The target is large ribosomal subunit protein bL25 from Buchnera aphidicola subsp. Acyrthosiphon pisum.

Here is its sequence, whose residues take no prefix: MLTLQAETRKEKGTGFSRRLRIHNKFPAVLYGVKKTEILLILDHNTTFNLQKKIEFYKENLLLCVQDKKYKVKVQAIQRHSFKSKLLHIDFLYVE

Here is the starting antibody Fv, its heavy (H:) and light (L:) chains each numbered sequentially: VH: QVQLVQSGAEVKKPGASVKVSCKAFGYTSTSYFNHWVRQAPGQGLEWVGWINLNFVVTNYAQKFQGRVTMTRDTSISTAYMELSRLRSDDTAVYYCARDIGRYSALAIWGQGTMVTVSS VL: DIQMTQSPSSVSASVGDRVTIACRASESISKYLNWYQQRPGKAPQLLIYAGSKLQSGVPSRFSGSGSGTDFTLTINSLQPEDFATYYCQQDRMFPPTFGGGTKLEIK

This is the structural model for those sequences.
């Protein structure tokens, strides 16, 4: 099971997201039916290398947020139209 | 029992775009990914990209990034591949295919669509 | 990209023979290796997935083995309908990549 490390965030919006990307990070979110929404920050290069594995999209992932671990899958992904860059990921809780 | 039927052959000039359709018939298994694979005359197979039919997820091979767009219309069980800024080396048979759920092996293939790009 | 090298590029064999086709990945792909058969003028058809799992409807004379970087497709007791080109394909890493193919000719 592939494992991702994430930080939480409170900040939203395009300005904050742009500042994250300058620092080799990008926003994500974790949500699900009857589940707490968690706003996240991911490291770009680490995530980009993991998502080169087809397993990243086909299997459940382990999302580590500080001391907590969540079983998730990729619900949506936003990419740069021509650069090899991730802009945003939606994760969905499993179970 | 699932069948993928593709749109007919296309002849295009360099610089044009082509949009190939892939309609699914019958009962589909648990596969949610529609792939596109091409084969130039007398050559091997080349993966172009995929689209998840249930999620907002696409992946394209780097050489097609910026020129290919994959979409779907679930109301008519149809996937599409559009390739723009065509060149002569885009001449190939384009196949749509579906994988077998948790494995990415391509279990169901369309009949192929010949796209010819010539001056 | 992971390069897939098939050998031989062609093989000529008789009905009833045992034929072995090799496929090597440029880096480990675990068991994420598929085999396809393509008859002239037809779309490819899946034979083997996940290294060794037989696709539904495929005759048991076909088998796959290997893991890591080295994989083998074996056809026991070759039949006339097995005349085709065979491709391996890794599906561990984007982009999925195919071998160059092995053309099987029946004497």
């Amino acid at each position: 099971m592939l494992t991702l490390q994430a930080e939480t965030r409170k900040e939203k919006g395009t300005g904050f997201s742009r500042r994250l990307r300058i620092h080799n990070k990008f926003p994500a979110v974790l949500y699900g039916v009857k589940k707490t929404e968690i706003l996240l920050i991911l490291d770009h290069n680490t995530t980009f290398n993991l998502q080169k594995k087809i397993e990243f999209y086909k299997e459940n992932l382990l999302l580590c947020v500080q001391d907590k671990k969540y079983k998730v899958k990729v619900q949506a992904i936003q990419r740069h139209s021509f650069k090899s860059k991730l802009l945003h990921i939606d994760f969905l809780y499993v179970e | 029992q699932v069948q993928l039927v593709q749109s007919g052959a296309e002849v295009k000039k360099p610089g044009a775009s082509v949009k190939v359709s892939c309609k699914a018939f019958g009962y589909t298994s648990t596969s949610y990914f529609n792939h596109w694979v091409r084969q130039a005359p007398g050559q091997g197979l080349e993966w172009v990209g995929w689209i998840n039919l249930n999620f907002v997820v696409t992946n394209y091979a780097q050489k097609f990034q910026g020129r290919v767009t994959m979409t779907r219309d679930t109301s008519i069980s149809t996937a599409y591949m559009e390739l723009s800024r065509l060149r002569s080396d885009d001449t190939a048979v384009y196949y749509c295919a579906r994988d077998i759920g948790r494995y990415s092996a391509l279990a169901i293939w369309g009949q192929g669509t010949m796209v010819t790009v010539s001056s | 990209d992971i390069q897939m090298t098939q050998s031989p590029s062609s093989v000529s064999a008789s009905v009833g023979d045992r034929v072995t086709i090799a496929c090597r990945a440029s880096e480990s792909i675990s068991k994420y290796l598929n085999w396809y058969q393509q008859r002239p003028g037809k779309a490819p058809q899946l034979l083997i997935y996940a290294g060794s799992k037989l696709q539904s409807g495929v005759p048991s004379r076909f088998s796959g083995s290997g893991s890591g970087t080295d994989f083998t497709l074996t056809i026991n007791s070759l039949q006339p309908e097995d005349f085709a080109t065979y491709y391996c394909q890794q599906d561990r890493m984007f982009p999925p990549t195919f071998g160059g193919g092995t053309k099987l000719e029946i004497k």

Every structure, and every verdict on binding, is computed rather than measured.

We begin with L:G51A and L:R92D, which together are inconsequential for predicted binding. Position L:51 makes no steady contact either way. In CDR-L3, aspartate replaces a positive charge beside K53 with a salt bridge. That looks favorable, so the contacts don't explain the tie, and we keep the starting design.

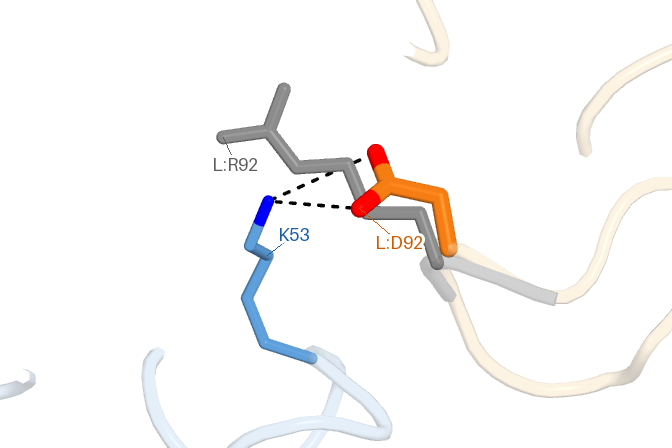
Here is L:R92D beside K53, with the old side chain gray, the new one orange and the target blue. The close-ups each come from a single predicted structure, whose polar contacts are dashed; the text counts only contacts that most of the models share.

Next we pair L:R92D with L:F94L, and this variant is predicted to perform better than the start. The K53 salt bridge forms again. Leucine keeps the backbone hydrogen bond to K52 and the packing against I54 and Y57, but leaves K53. It may fit better than the ring, though neither mutation is tested alone. We carry both forward.

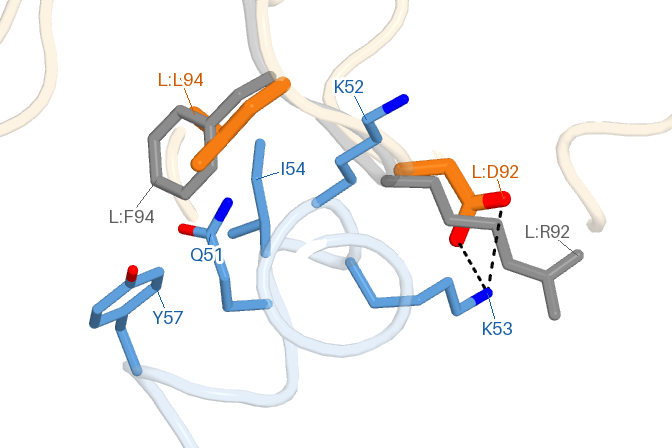
L:F94L and L:R92D are shown with K52, K53, I54 and Y57.

Once H:V57I is added, the antibody becomes a tighter binder in the model. This CDR-H2 residue still touches the target's Y57 and I77 and now reaches V74, so the extra carbon probably fills out a hydrophobic patch. We keep it.

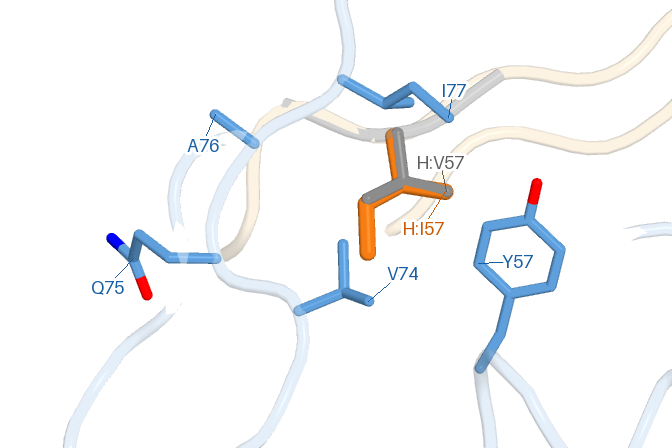
H:V57I is shown with the target's Y57, V74 and I77.

For predicted binding, L:P96V makes little difference. Proline and valine both only graze I54, so the swap seems to offer no new packing. We keep proline for this round.

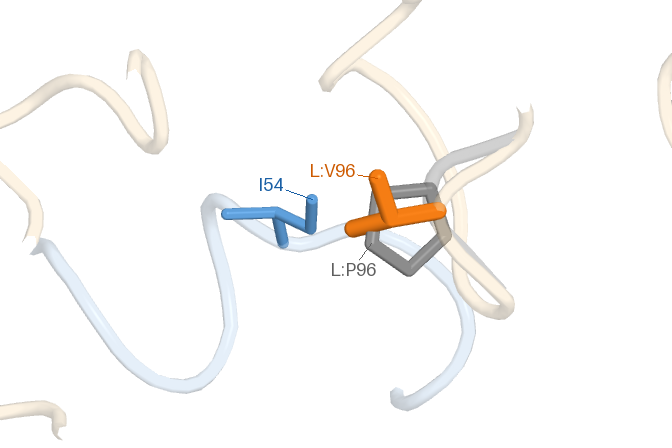
L:P96V appears beside I54.

The variant with H:F55Y, L:M93R and L:L94I is expected to perform worse than the best design so far. Both light-chain positions keep their partners, while tyrosine holds Q75 but loses K73. Elsewhere, H:F33 leaves Y57. Lost packing may contribute, but we can't single out a mutation.

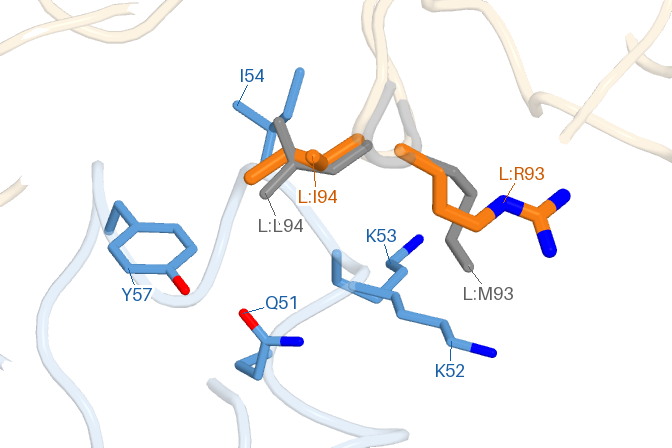
L:L94I and L:M93R are drawn with K52, K53, I54 and Y57.

With H:F55N, H:R102K and L:P96V, the antibody becomes a tighter predicted binder. Phenylalanine lay against K73 and Q75, whereas asparagine only skims V74 and Q75, and neighboring H:V56 loses its backbone hydrogen bonds to that strand. Lysine stays against E59 without arginine's salt bridge, and L:V96 hardly reaches I54. Although H:I57 gains A76, these are mostly losses and don't readily explain the improvement. All three mutations go forward.

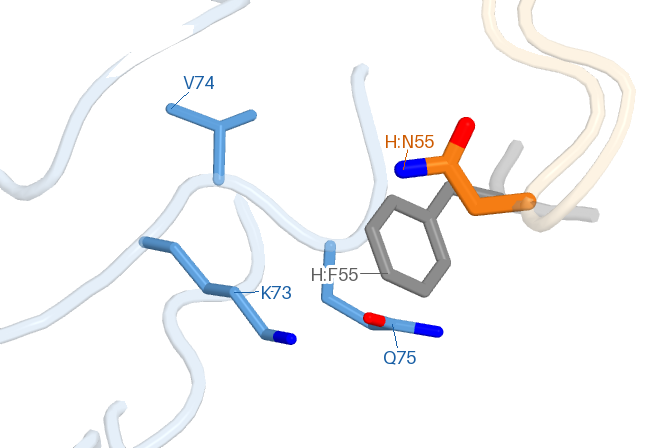
H:F55N is shown with K73, V74 and Q75.

Now take H:S31D, H:N34L and H:D99E, which together harm computed binding. Neither CDR-H1 position steadily touches the target. Glutamate preserves the salt bridge to K58, but the backbones of H:G101 and H:Y103 lose their hydrogen bonds to that lysine. Perhaps the longer acid disturbs the fit of CDR-H3 around it.

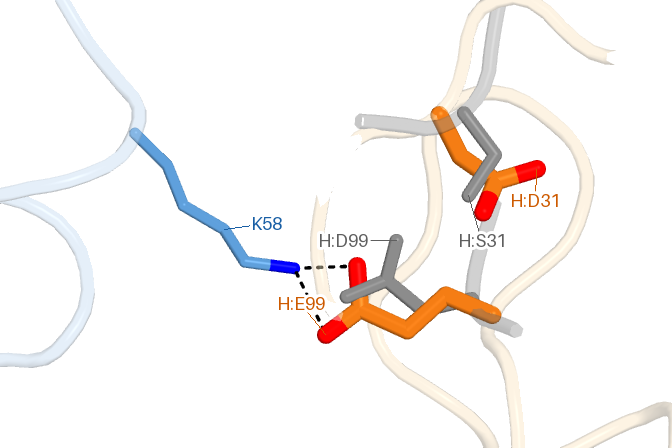
H:D99E and H:S31D appear with K58.

The H:W50T and H:Y103D variant is predicted to fall below the best design so far. Tryptophan covers I54 and Y57, while the small threonine makes no lasting contact. Position H:103 keeps its backbone bond to K58, but the H:D99 salt bridge disappears. Either loss could matter.

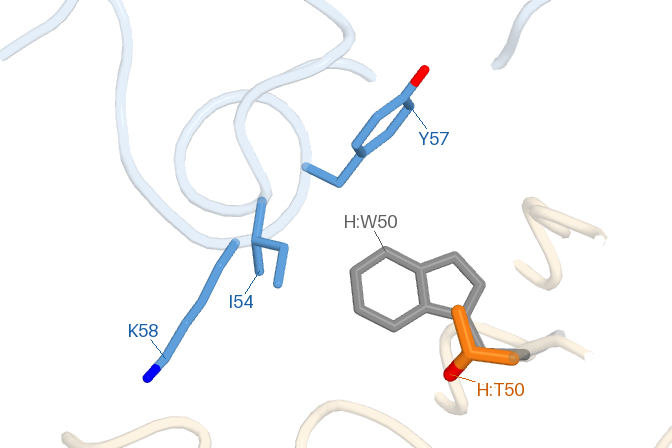
H:W50T is drawn with I54, Y57 and K58.

Introduce H:F33D, H:K102W and L:D92Q, and we get a far weaker binder in the model. Position H:33 trades aromatic packing on Y57 and K58 for a salt bridge to K58, tryptophan loses touch with E59, and glutamine gives up the K53 salt bridge. Since K58 already has an acidic partner, a second probably compensates poorly.

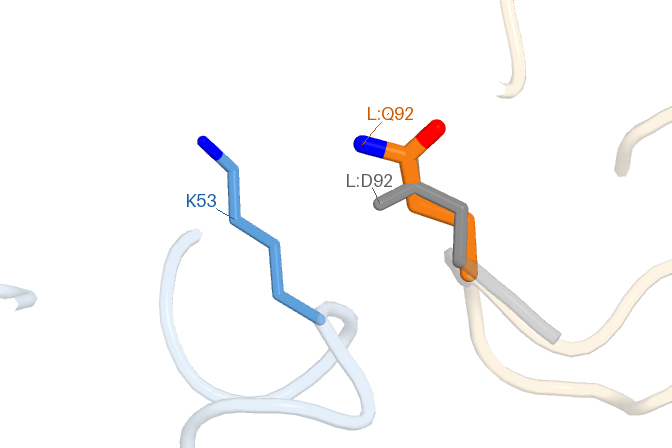
L:D92Q appears beside K53.

For predicted binding, the combination of H:I57P, H:D99I and L:L94I is very harmful. Proline still rests on the hydrophobic patch, and L:I94 keeps leucine's contacts. Isoleucine at H:99, however, cannot form the K58 salt bridge, and the bond from H:G101 goes too. Leaving that lysine without its countercharge is a plausible cost.

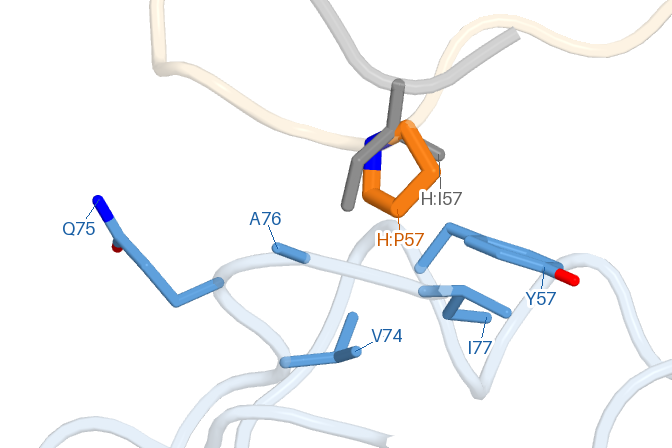
H:I57P is shown with the target's Y57 and the strand from V74 to I77.

The variant carrying H:W50Q, H:N55Y and L:D92I is modelled as worse than the best design so far. Tyrosine reaches K73 and Q75, and the H:V56 backbone bonds return. But glutamine loses tryptophan's hold on I54 and Y57, and isoleucine cannot pair with the charge of K53. The losses apparently outweigh any gains.

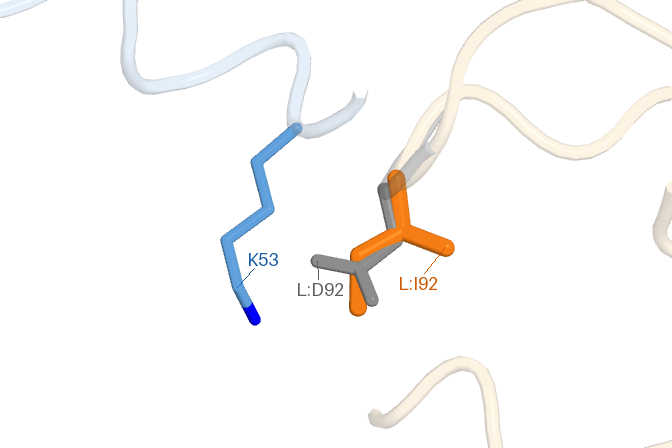
L:D92I appears beside K53.

Once H:T58F and H:S104V are in, the antibody is expected to bind more weakly. Position H:58 loses its backbone hydrogen bond to R79. Valine touches I54 but lacks the hydroxyl with which serine bonds to K58. Added hydrophobic surface seems a poor exchange for these polar contacts.

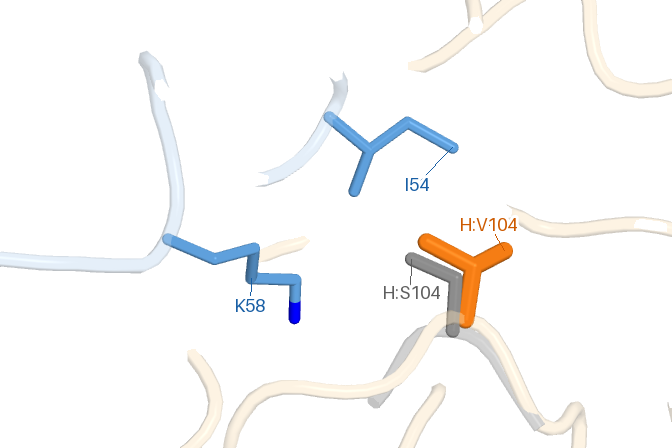
H:S104V is drawn with I54 and K58.

On its own, H:I57T hurts predicted binding. Isoleucine touches the target's Y57, V74, Q75 and A76, and the smaller, polar threonine retains only A76. Together with the valine comparison, this suggests that the patch rewards hydrophobic reach.

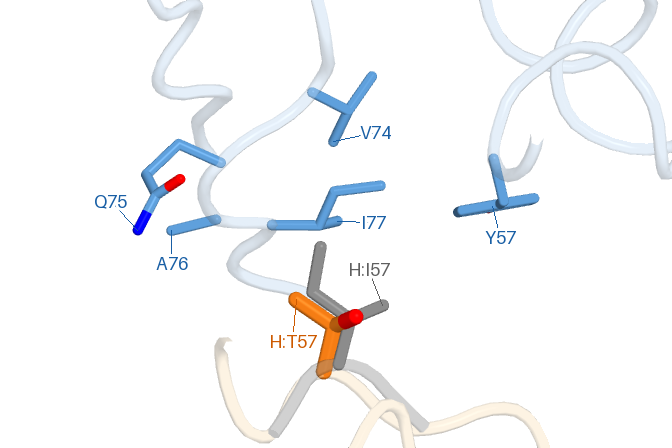
H:I57T is shown with the target's Y57, V74, Q75 and A76.

With L:D91L, L:D92Y and L:L94H, computed performance is on a par with the best design so far. Leucine settles against I54, and histidine adds a hydrogen bond to the K52 backbone, while tyrosine forfeits the K53 salt bridge. Gains and losses may cancel, and we carry none of these forward.

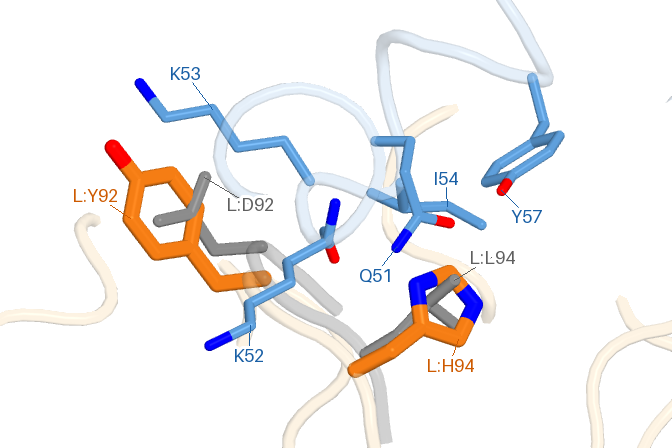
L:L94H and L:D92Y appear with K52, K53, I54 and Y57.

Put phenylalanine back with H:N55F, and the antibody becomes a weaker predicted binder. The ring regains K73 and Q75, and H:V56 bonds to the strand again. Yet H:F33 loses Y57, H:I57 loses A76 and H:K102 loses E59. This isolates a preference for asparagine, perhaps because the ring engages the strand at the expense of the fit elsewhere.

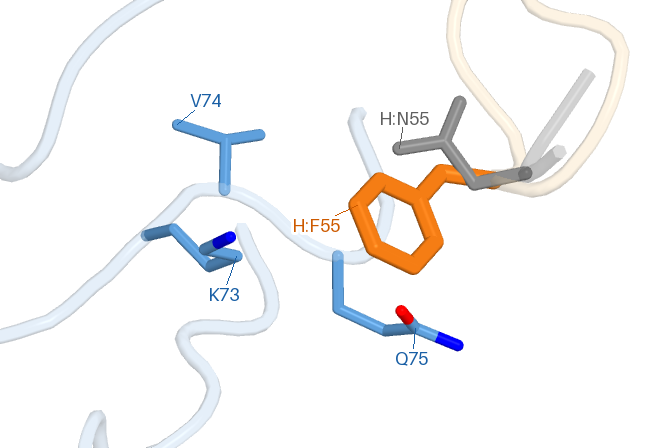
H:N55F is drawn with K73, V74 and Q75.

For modelled binding, H:S104Y with L:M93Y is harmful. At L:93, tyrosine lies against K52 and K53 as methionine does. At H:104, it replaces the hydrogen bond to K58 with packing against I54 and K58, while H:W50 loses I54. The ring may be crowding its neighbors.

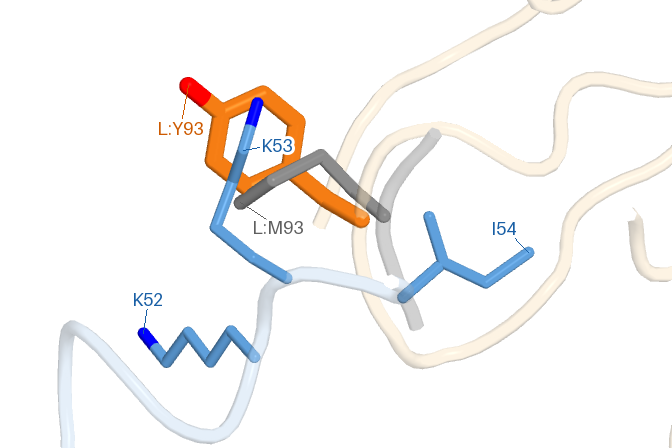
L:M93Y is shown with K52, K53 and I54.

The H:N59E and L:L94W variant is predicted to roughly match the best design so far. Glutamate keeps asparagine's contacts with Y57 and adds a salt bridge to R79. Tryptophan gains hydrogen bonds to Q51 and reaches R79, but leaves I54. The added contacts bring no clear benefit, so neither mutation is kept.

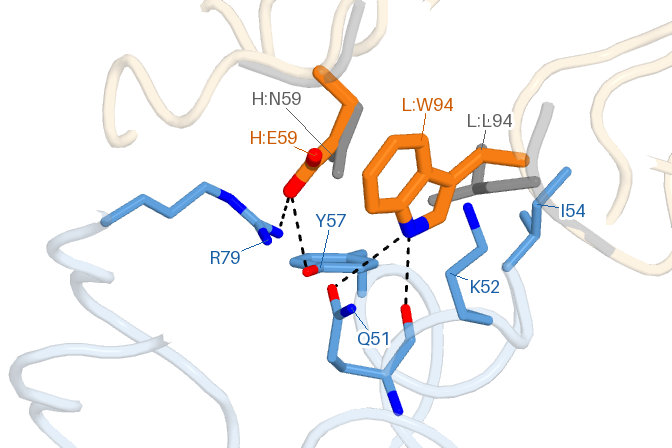
L:L94W and H:N59E appear with Q51, K52, I54, Y57 and R79.

The best design overall therefore carries H:F55N, H:V57I, H:R102K, L:R92D, L:F94L and L:P96V. It is predicted to bind far better than the start, with a confidently modelled interface.

Here is its sequence: VH: QVQLVQSGAEVKKPGASVKVSCKAFGYTSTSYFNHWVRQAPGQGLEWVGWINLNNVITNYAQKFQGRVTMTRDTSISTAYMELSRLRSDDTAVYYCARDIGKYSALAIWGQGTMVTVSS VL: DIQMTQSPSSVSASVGDRVTIACRASESISKYLNWYQQRPGKAPQLLIYAGSKLQSGVPSRFSGSGSGTDFTLTINSLQPEDFATYYCQQDDMLPVTFGGGTKLEIK

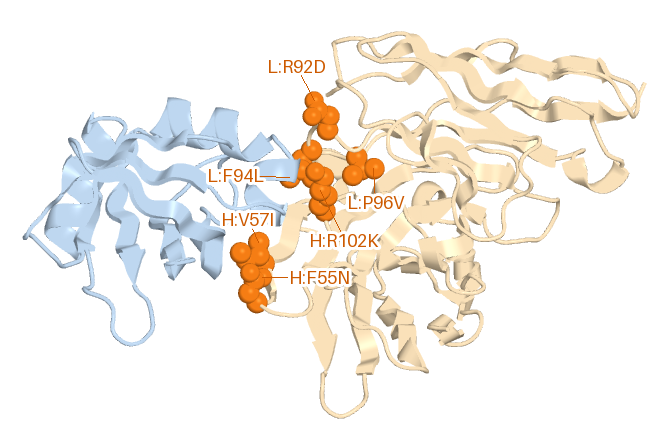
The whole complex shows the target in pale blue, the antibody in pale orange and the mutated side chains as orange spheres.

So what does this target want? The predictions favor hydrophobic cover for I54 and Y57, supplied by aromatic H:F33 and H:W50 together with L:L94, and an isoleucine at H:57 reaching toward V74. Around K58 they favor aspartate at H:99, a small hydroxyl side chain at H:104, and backbone hydrogen bonds from H:G101 and H:Y103. The H:T58 backbone holds R79, and H:N59 bonds to Y57.

CDR-L3 looks more tolerant. Aspartate at L:92 complements K53, with L:M93 alongside, but some combinations with aromatic residues at L:92 or L:94 do about as well.

The predictions argue most directly against threonine at H:57 and phenylalanine at H:55. With less certainty, because those mutations come in groups, they also discourage shrinking the aromatics over Y57, and lengthening or neutralizing the acid that pairs with K58.